# Nanobody mutations against a Nocardia DUF6968 protein

The nanobody covers a strand, the face of a neighbouring helix and the N-terminal loop of its target, the DUF6968 domain-containing protein from Nocardia cyriacigeorgica. Every structure and binding effect here is a computer prediction, not a measurement.

Target sequence: MRMREFLGSPIAVRELTKDGHPVTVEIAQPDELDGGGGYGCSIRITGLPGPARVTTIGGLDSVHALTLALVWADQVLTQEGCLWEGNPHLGFAPGSNQ

Starting nanobody: QVQLVESGGGLVQPGGSLRLSCAASGFTFSNYYMNWVRQPPGKGLEWVSDISADGKRKTYADSVEGRFTIIRDNDKKMVYLQMTSLKTEDTAVYYCARGAPDVGSFPIINDFDYEGQGTQVTVSS

Numbering runs sequentially along each chain and follows no antibody scheme. In the starting design, binder Pro101, Val103 and Phe106 rest on the target helix around Trp72. Binder residues 107–109 follow the target strand, while Asp111 and Asp113 form salt bridges with target Arg53. Each mutant is built from and compared with the best design so far, and all mutations are in the binder.

1. Pro107→Thr with Ile109→Gln is predicted to bind far worse. Pro107 originally touches target Ile57, Gly58 and Leu68, and Ile109 touches target Leu33 and Thr56. Polar replacements may suit these largely nonpolar contacts poorly, but the mutant cannot be placed reliably.

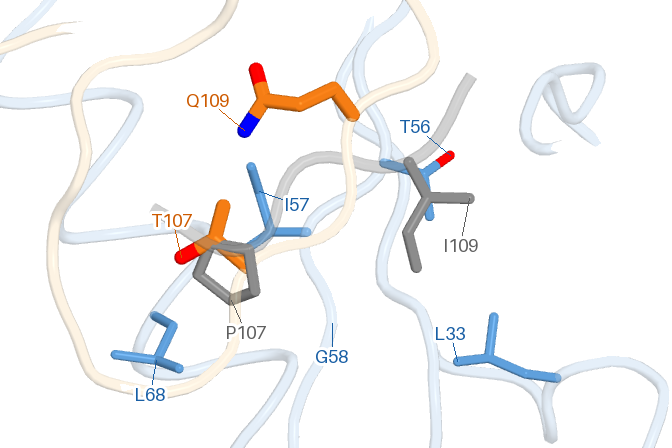
Pro107→Thr and Ile109→Gln, with old side chains gray, new ones orange, and target Leu33, Thr56, Ile57, Gly58 and Leu68 blue. These views use one predicted model apiece and draw its polar contacts as dashes; the description keeps to bonds found in a majority of the models.

2. With Asn31→Lys, Pro101→Met, Val103→Ile and Asp113→Glu, predicted affinity falls. The first three positions originally meet the target helix between Trp72 and Gln79, where larger side chains may fit less well. The new binding geometry is uncertain, and no single mutation can be blamed.

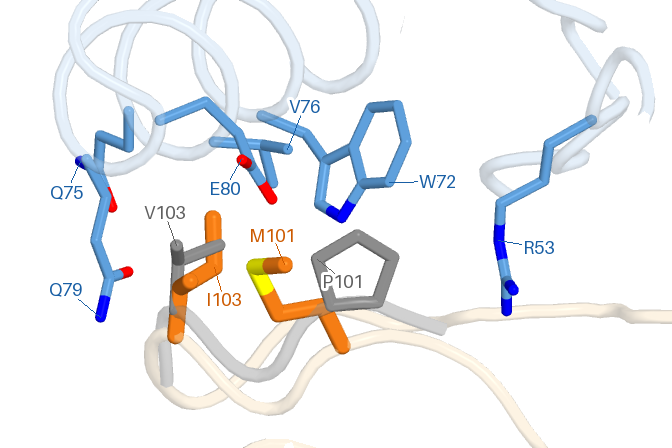
Val103→Ile and Pro101→Met near target Trp72, Gln75, Val76 and Gln79.

3. Asp54→Arg, Pro101→Leu, Val103→Phe and Asp113→Glu make predicted binding much weaker. Binder Asp54 has no steady contact to lose, whereas Pro101 and Val103 both lie against target Trp72 and Val76. Crowding there is plausible, though no dependable model of the complex confirms it.

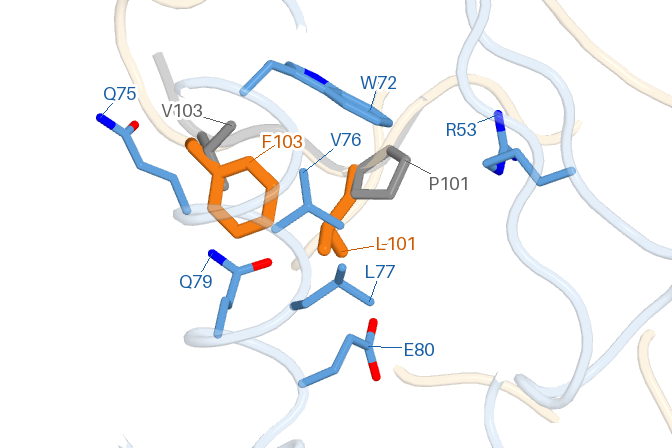
Val103→Phe and Pro101→Leu, overlaid on the earlier pose beside target Trp72 and Val76.

4. For Ala100→Asn, Pro101→Ser, Asp111→Thr and Asp113→Trp, the predicted effect is strongly negative. Both carboxylates that pair with target Arg53 disappear, along with the proline ring on the helix. Lost charge pairing is a likely contributor, but the new contacts are unresolved.

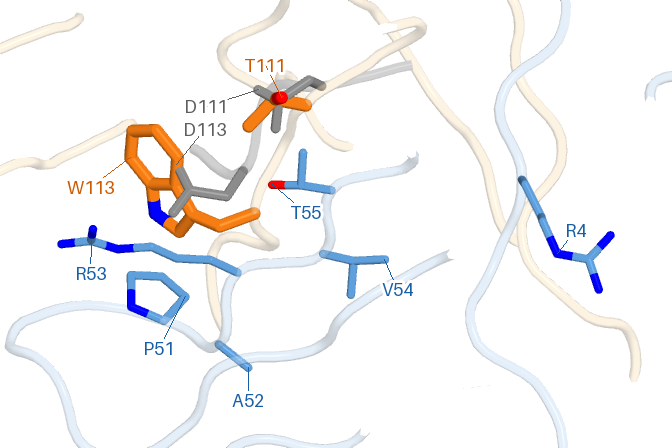
Asp111→Thr and Asp113→Trp near target Arg53 and Thr55.

5. The Pro101→Ala, Asp113→Thr mutant is expected to be a much weaker binder. Alanine offers less surface to target Trp72 and Val76, and threonine cannot form a salt bridge with target Arg53. Either could matter, and the mutant's placement is unreliable.

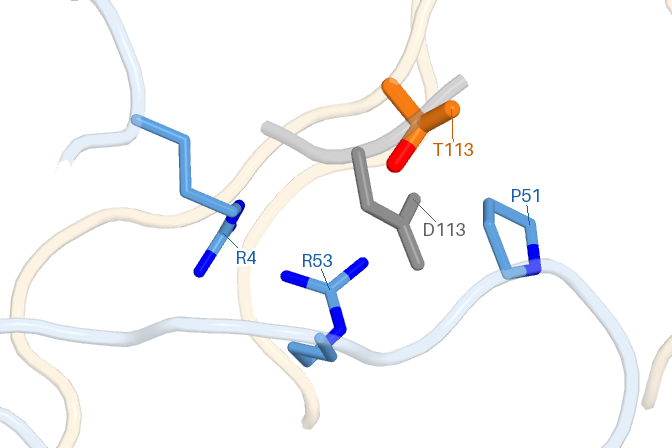
Asp113→Thr, overlaid on the earlier pose near target Arg4, Pro51 and Arg53.

6. With Asp111→Tyr and Phe112→Met, predicted affinity falls sharply. Asp111 originally pairs with target Arg53 and hydrogen-bonds to target Thr55, while Phe112 leans on target Arg2. No trustworthy arrangement emerges, but a bulky, neutral tyrosine presumably substitutes poorly for the acid.

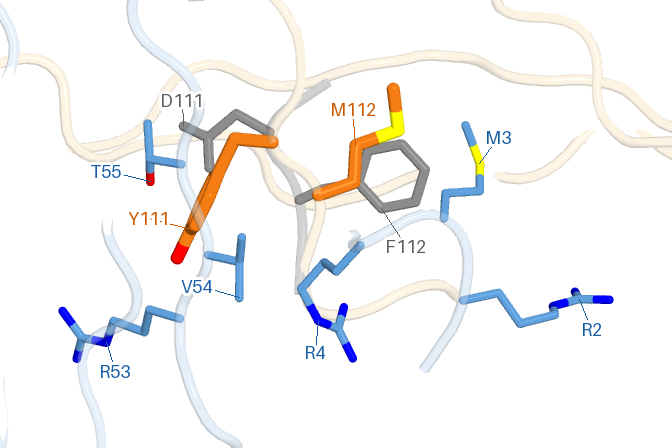
Asp111→Tyr and Phe112→Met near target Arg2, Arg53 and Thr55.

7. Ser105→Asp with Phe112→Tyr is predicted to bind better. Tyr112 keeps the contact with target Arg2, adds packing against target Met1 and a hydrogen bond to its backbone, and pairs backbones with target Met3. Binder Asn110 also reaches Met1. Position 105 has no steady contact before or after, so tyrosine, an aromatic ring with an added hydroxyl, is the likelier contributor, although it is not tested alone. Both mutations are carried forward.

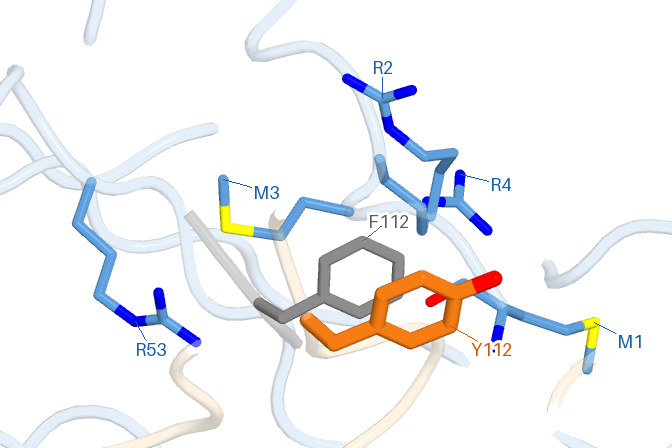
Phe112→Tyr beside target Met1, Arg2 and Met3.

8. Ile108→Trp makes predicted binding far weaker. Isoleucine sits against target Thr55 and Trp72, spanning strand and helix, whereas tryptophan only grazes target residues 56–58. Binder Ile109 and Asn110 lose packing too, suggesting that the indole is too large and displaces the loop.

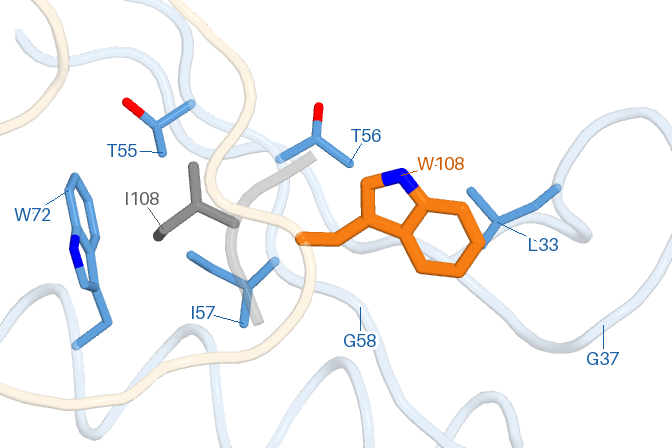
Ile108→Trp among target Thr55, Thr56, Ile57, Gly58 and Trp72.

9. Asp111→Glu has a strongly negative predicted effect. Glutamate keeps the salt bridge to target Arg53 and adds hydrogen bonds to target Thr55. However, binder Ile108 and Ile109 lose packing on target Thr55 and Gly58 respectively, and Tyr112 loses its backbone bond to target Met3. In this loop, the extra methylene may be accommodated at its neighbours' expense.

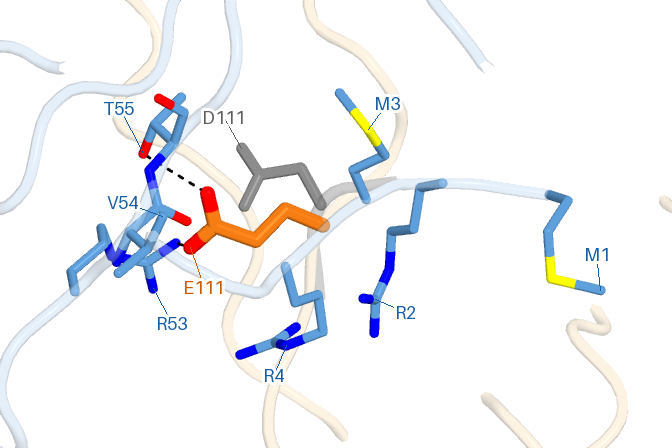
Asp111→Glu near target Met3, Arg53 and Thr55.

10. The mutant with Pro101→Glu, Val103→Phe, Asp111→Glu and Tyr112→Phe is predicted to bind far worse. It repeats the previous mutation, removes the tyrosine hydroxyl and puts a charge where proline meets hydrophobic target Trp72 and Val76. The complex is too uncertain to separate these effects.

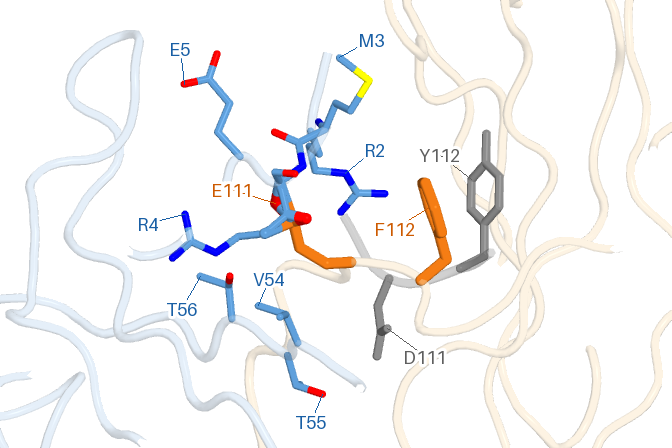
Asp111→Glu and Tyr112→Phe near target Arg2, Met3 and Thr55.

11. Val103→Pro with Pro107→Leu leaves predicted affinity about the same. Pro103 adds a contact with target Trp72, and binder Pro101 trades packing on that residue for a backbone hydrogen bond. Leu107 keeps the backbone bond to target Gly58 but loses target Ile57 and Leu68. Gains and losses may cancel, and the best design so far is unchanged.

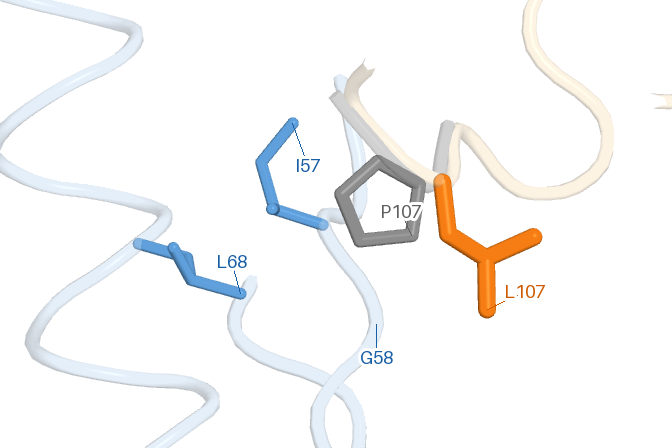
Pro107→Leu beside target Ile57, Gly58 and Leu68.

12. With Ile108→Gln and Asp111→Ser, predicted affinity drops steeply. The hydrophobic side chain against target Thr55 and Trp72 becomes polar, and a charged partner of target Arg53 is removed. Both are plausible costs, though the new contacts cannot be assigned.

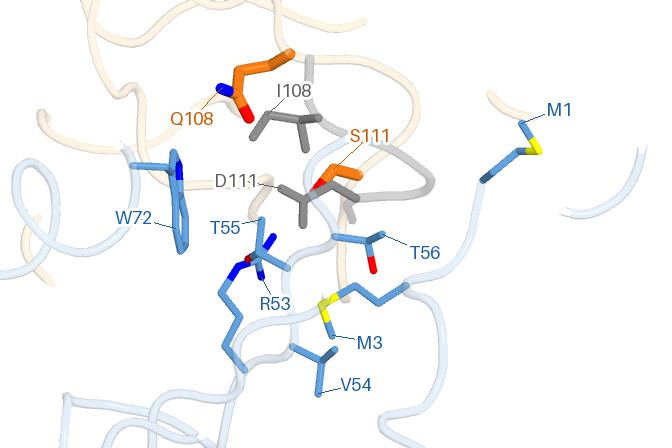
Asp111→Ser and Ile108→Gln, overlaid on the earlier pose near target Arg53, Thr55 and Trp72.

13. Lys58→Thr with Pro107→Tyr is expected to give a much weaker binder. Binder position 58 makes no steady contact in either form. Tyr107 retains the backbone bond to target Gly58 but gives up target Ile57 and Leu68, and binder Ile108 and Asn110 also lose contacts. The large ring may shift the loop.

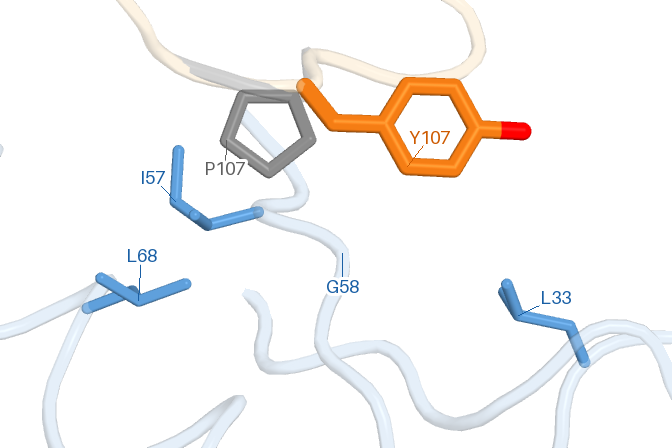
Pro107→Tyr near target Leu33, Ile57, Gly58 and Leu68.

14. For Arg98→Glu, Gly99→Asp, Ile108→His and Tyr112→Trp, predicted binding is far weaker. Arg98 lies near the like charge of target Arg53, so an acid might seem attractive, but it also hydrogen-bonds to the backbone of target Pro49. The other mutations alter residues touching the target's strand, helix and N-terminus. Without a reliable structure, the cause stays open.

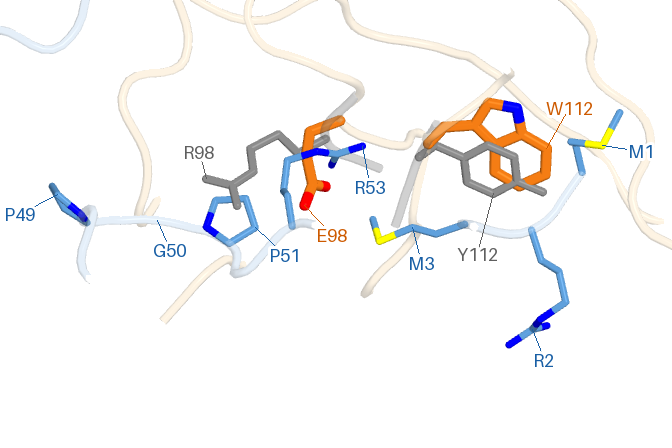
Tyr112→Trp and Arg98→Glu near target Met1, Arg2, Pro49 and Arg53.

15. With Asp54→Ser, Lys58→Thr, Val103→Pro and Pro107→Leu, predicted affinity rises greatly. As in mutant 11, Pro103 covers target Trp72, Gln75 and Val76, and Leu107 holds target Gly58. This time binder Phe106 also exchanges target Gln75 for Leu68, and Ile108 gains target Ile57, both hydrophobic pairings. Since the mutations at 103 and 107 are neutral as a pair, Ser54, Thr58 or both appear to matter. Neither steadily touches the target, so the contacts do not explain how. All four mutations are carried forward.

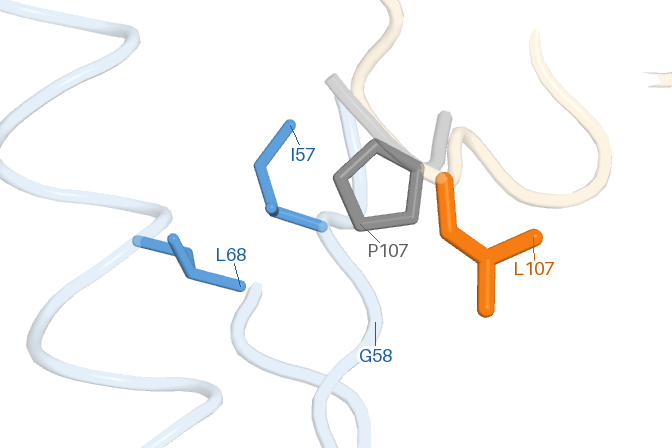
Pro107→Leu with target Ile57, Gly58 and Leu68.

16. Asp111→Glu, made on this new background, is predicted to bind better. Glutamate preserves the salt bridge to target Arg53 and the hydrogen bond to target Thr55 while reaching target Met3. Binder Ile109 gains target Arg4, and Tyr112 pairs backbones with target Arg2. The contrast with mutant 9 suggests that the four intervening mutations let the loop accommodate a longer acid. Glu111 is kept.

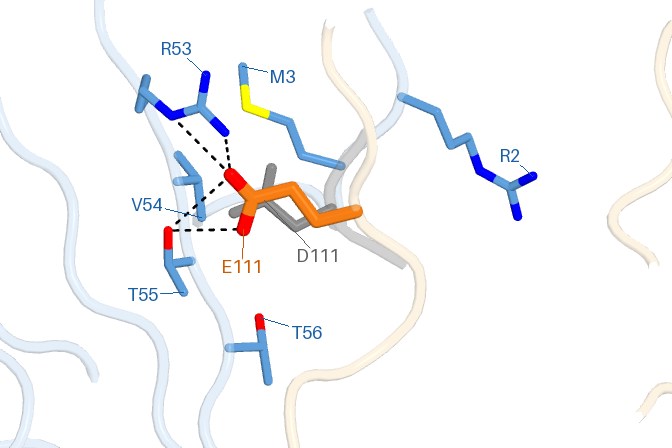
Asp111→Glu among target Arg2, Met3, Arg53 and Thr55.

17. Gly99→Tyr, Phe106→Ile, Ile109→His and Tyr112→Asp have a strongly negative predicted effect. They remove the aromatic rings lying on the target helix and target Arg2, and replace the isoleucine touching target Arg4, Leu33 and Thr56. Lost packing is a reasonable guess, but the binding mode is undetermined.

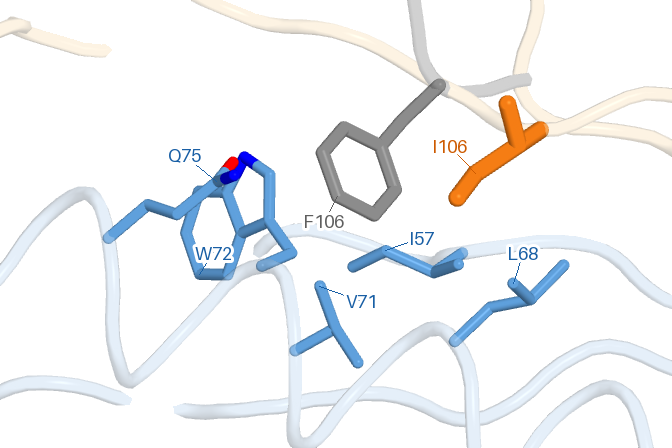
Phe106→Ile beside target Leu68, Val71 and Trp72.

18. Pro103→Val with Leu107→Tyr makes predicted binding much weaker. Valine retains target Gln75 but loses target Trp72 and Val76, while tyrosine makes only the contacts with target Gly58 that leucine already has. Reduced helix coverage may contribute, as may Tyr107, which also appears in mutant 13.

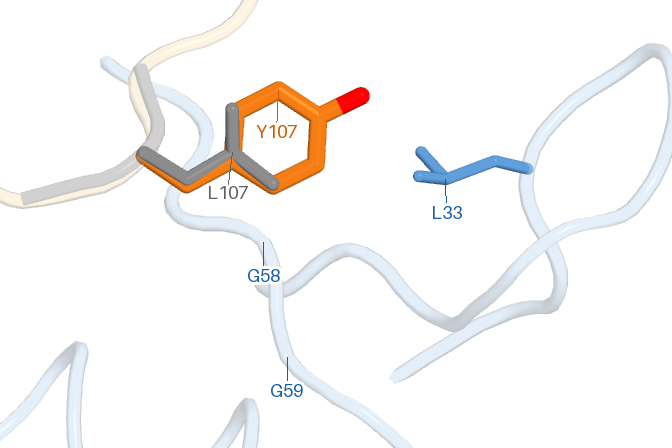
Leu107→Tyr near target Leu33, Gly58 and Gly59.

19. The mutant with Ala100→Leu, Pro103→Val, Phe106→Val and Asn110→Tyr is predicted to bind far worse. Ala100 and Asn110 only brush the target, whereas Pro103 and Phe106 together cover its helix from Leu68 to Val76. Two valines probably cover it less well, although the modelled placement is doubtful.

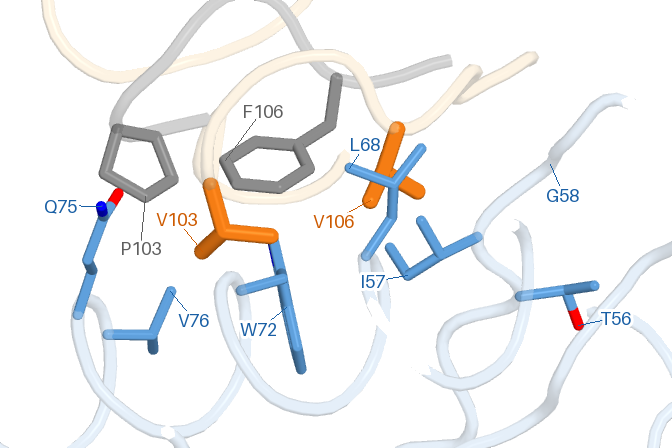
Phe106→Val and Pro103→Val, overlaid on the earlier pose near target Leu68, Trp72 and Val76.

The best design overall is mutant 16, which has a confidently modelled interface and is predicted to bind far better than the start. It carries Asp54→Ser, Lys58→Thr, Val103→Pro, Ser105→Asp, Pro107→Leu, Asp111→Glu and Phe112→Tyr.

Final nanobody: QVQLVESGGGLVQPGGSLRLSCAASGFTFSNYYMNWVRQPPGKGLEWVSDISASGKRTTYADSVEGRFTIIRDNDKKMVYLQMTSLKTEDTAVYYCARGAPDPGDFLIINEYDYEGQGTQVTVSS

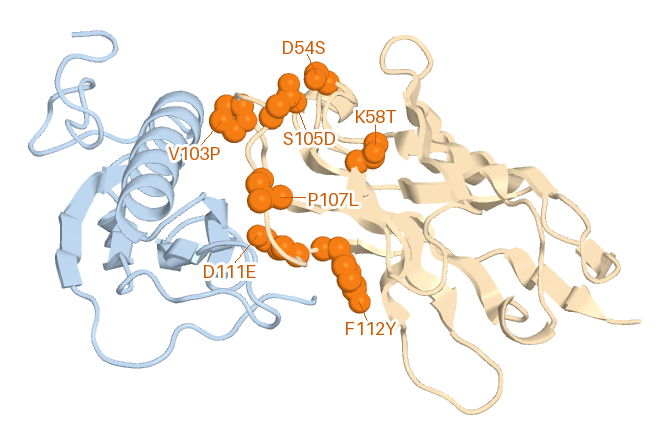
The final complex, with the target pale blue, the binder pale orange and side chains that differ from the start as orange spheres.

Against the target helix, the predictions favor nonpolar rings: binder Pro101 and Pro103 around target Trp72 and Val76, and Phe106 on target Leu68, Val71 and Trp72. Along the strand, they favor aliphatic side chains at 107–109, with backbone hydrogen bonds to target Gly58 and Thr56. Target Arg53 is best matched by acids at 111 and 113, and the N-terminal loop by tyrosine at 112, which arrives together with Asp105.

Some of these preferences depend on context. Pro103 and Leu107 improve predicted binding only in the mutant that also carries Ser54 and Thr58, and glutamate outperforms aspartate at 111 only on that background. The predictions disfavor tryptophan at 108 and, on the less direct evidence of combined mutations, tyrosine at 107, polar replacements at 107–109, smaller side chains at 106, replacement of Pro101 and loss of either acid facing target Arg53.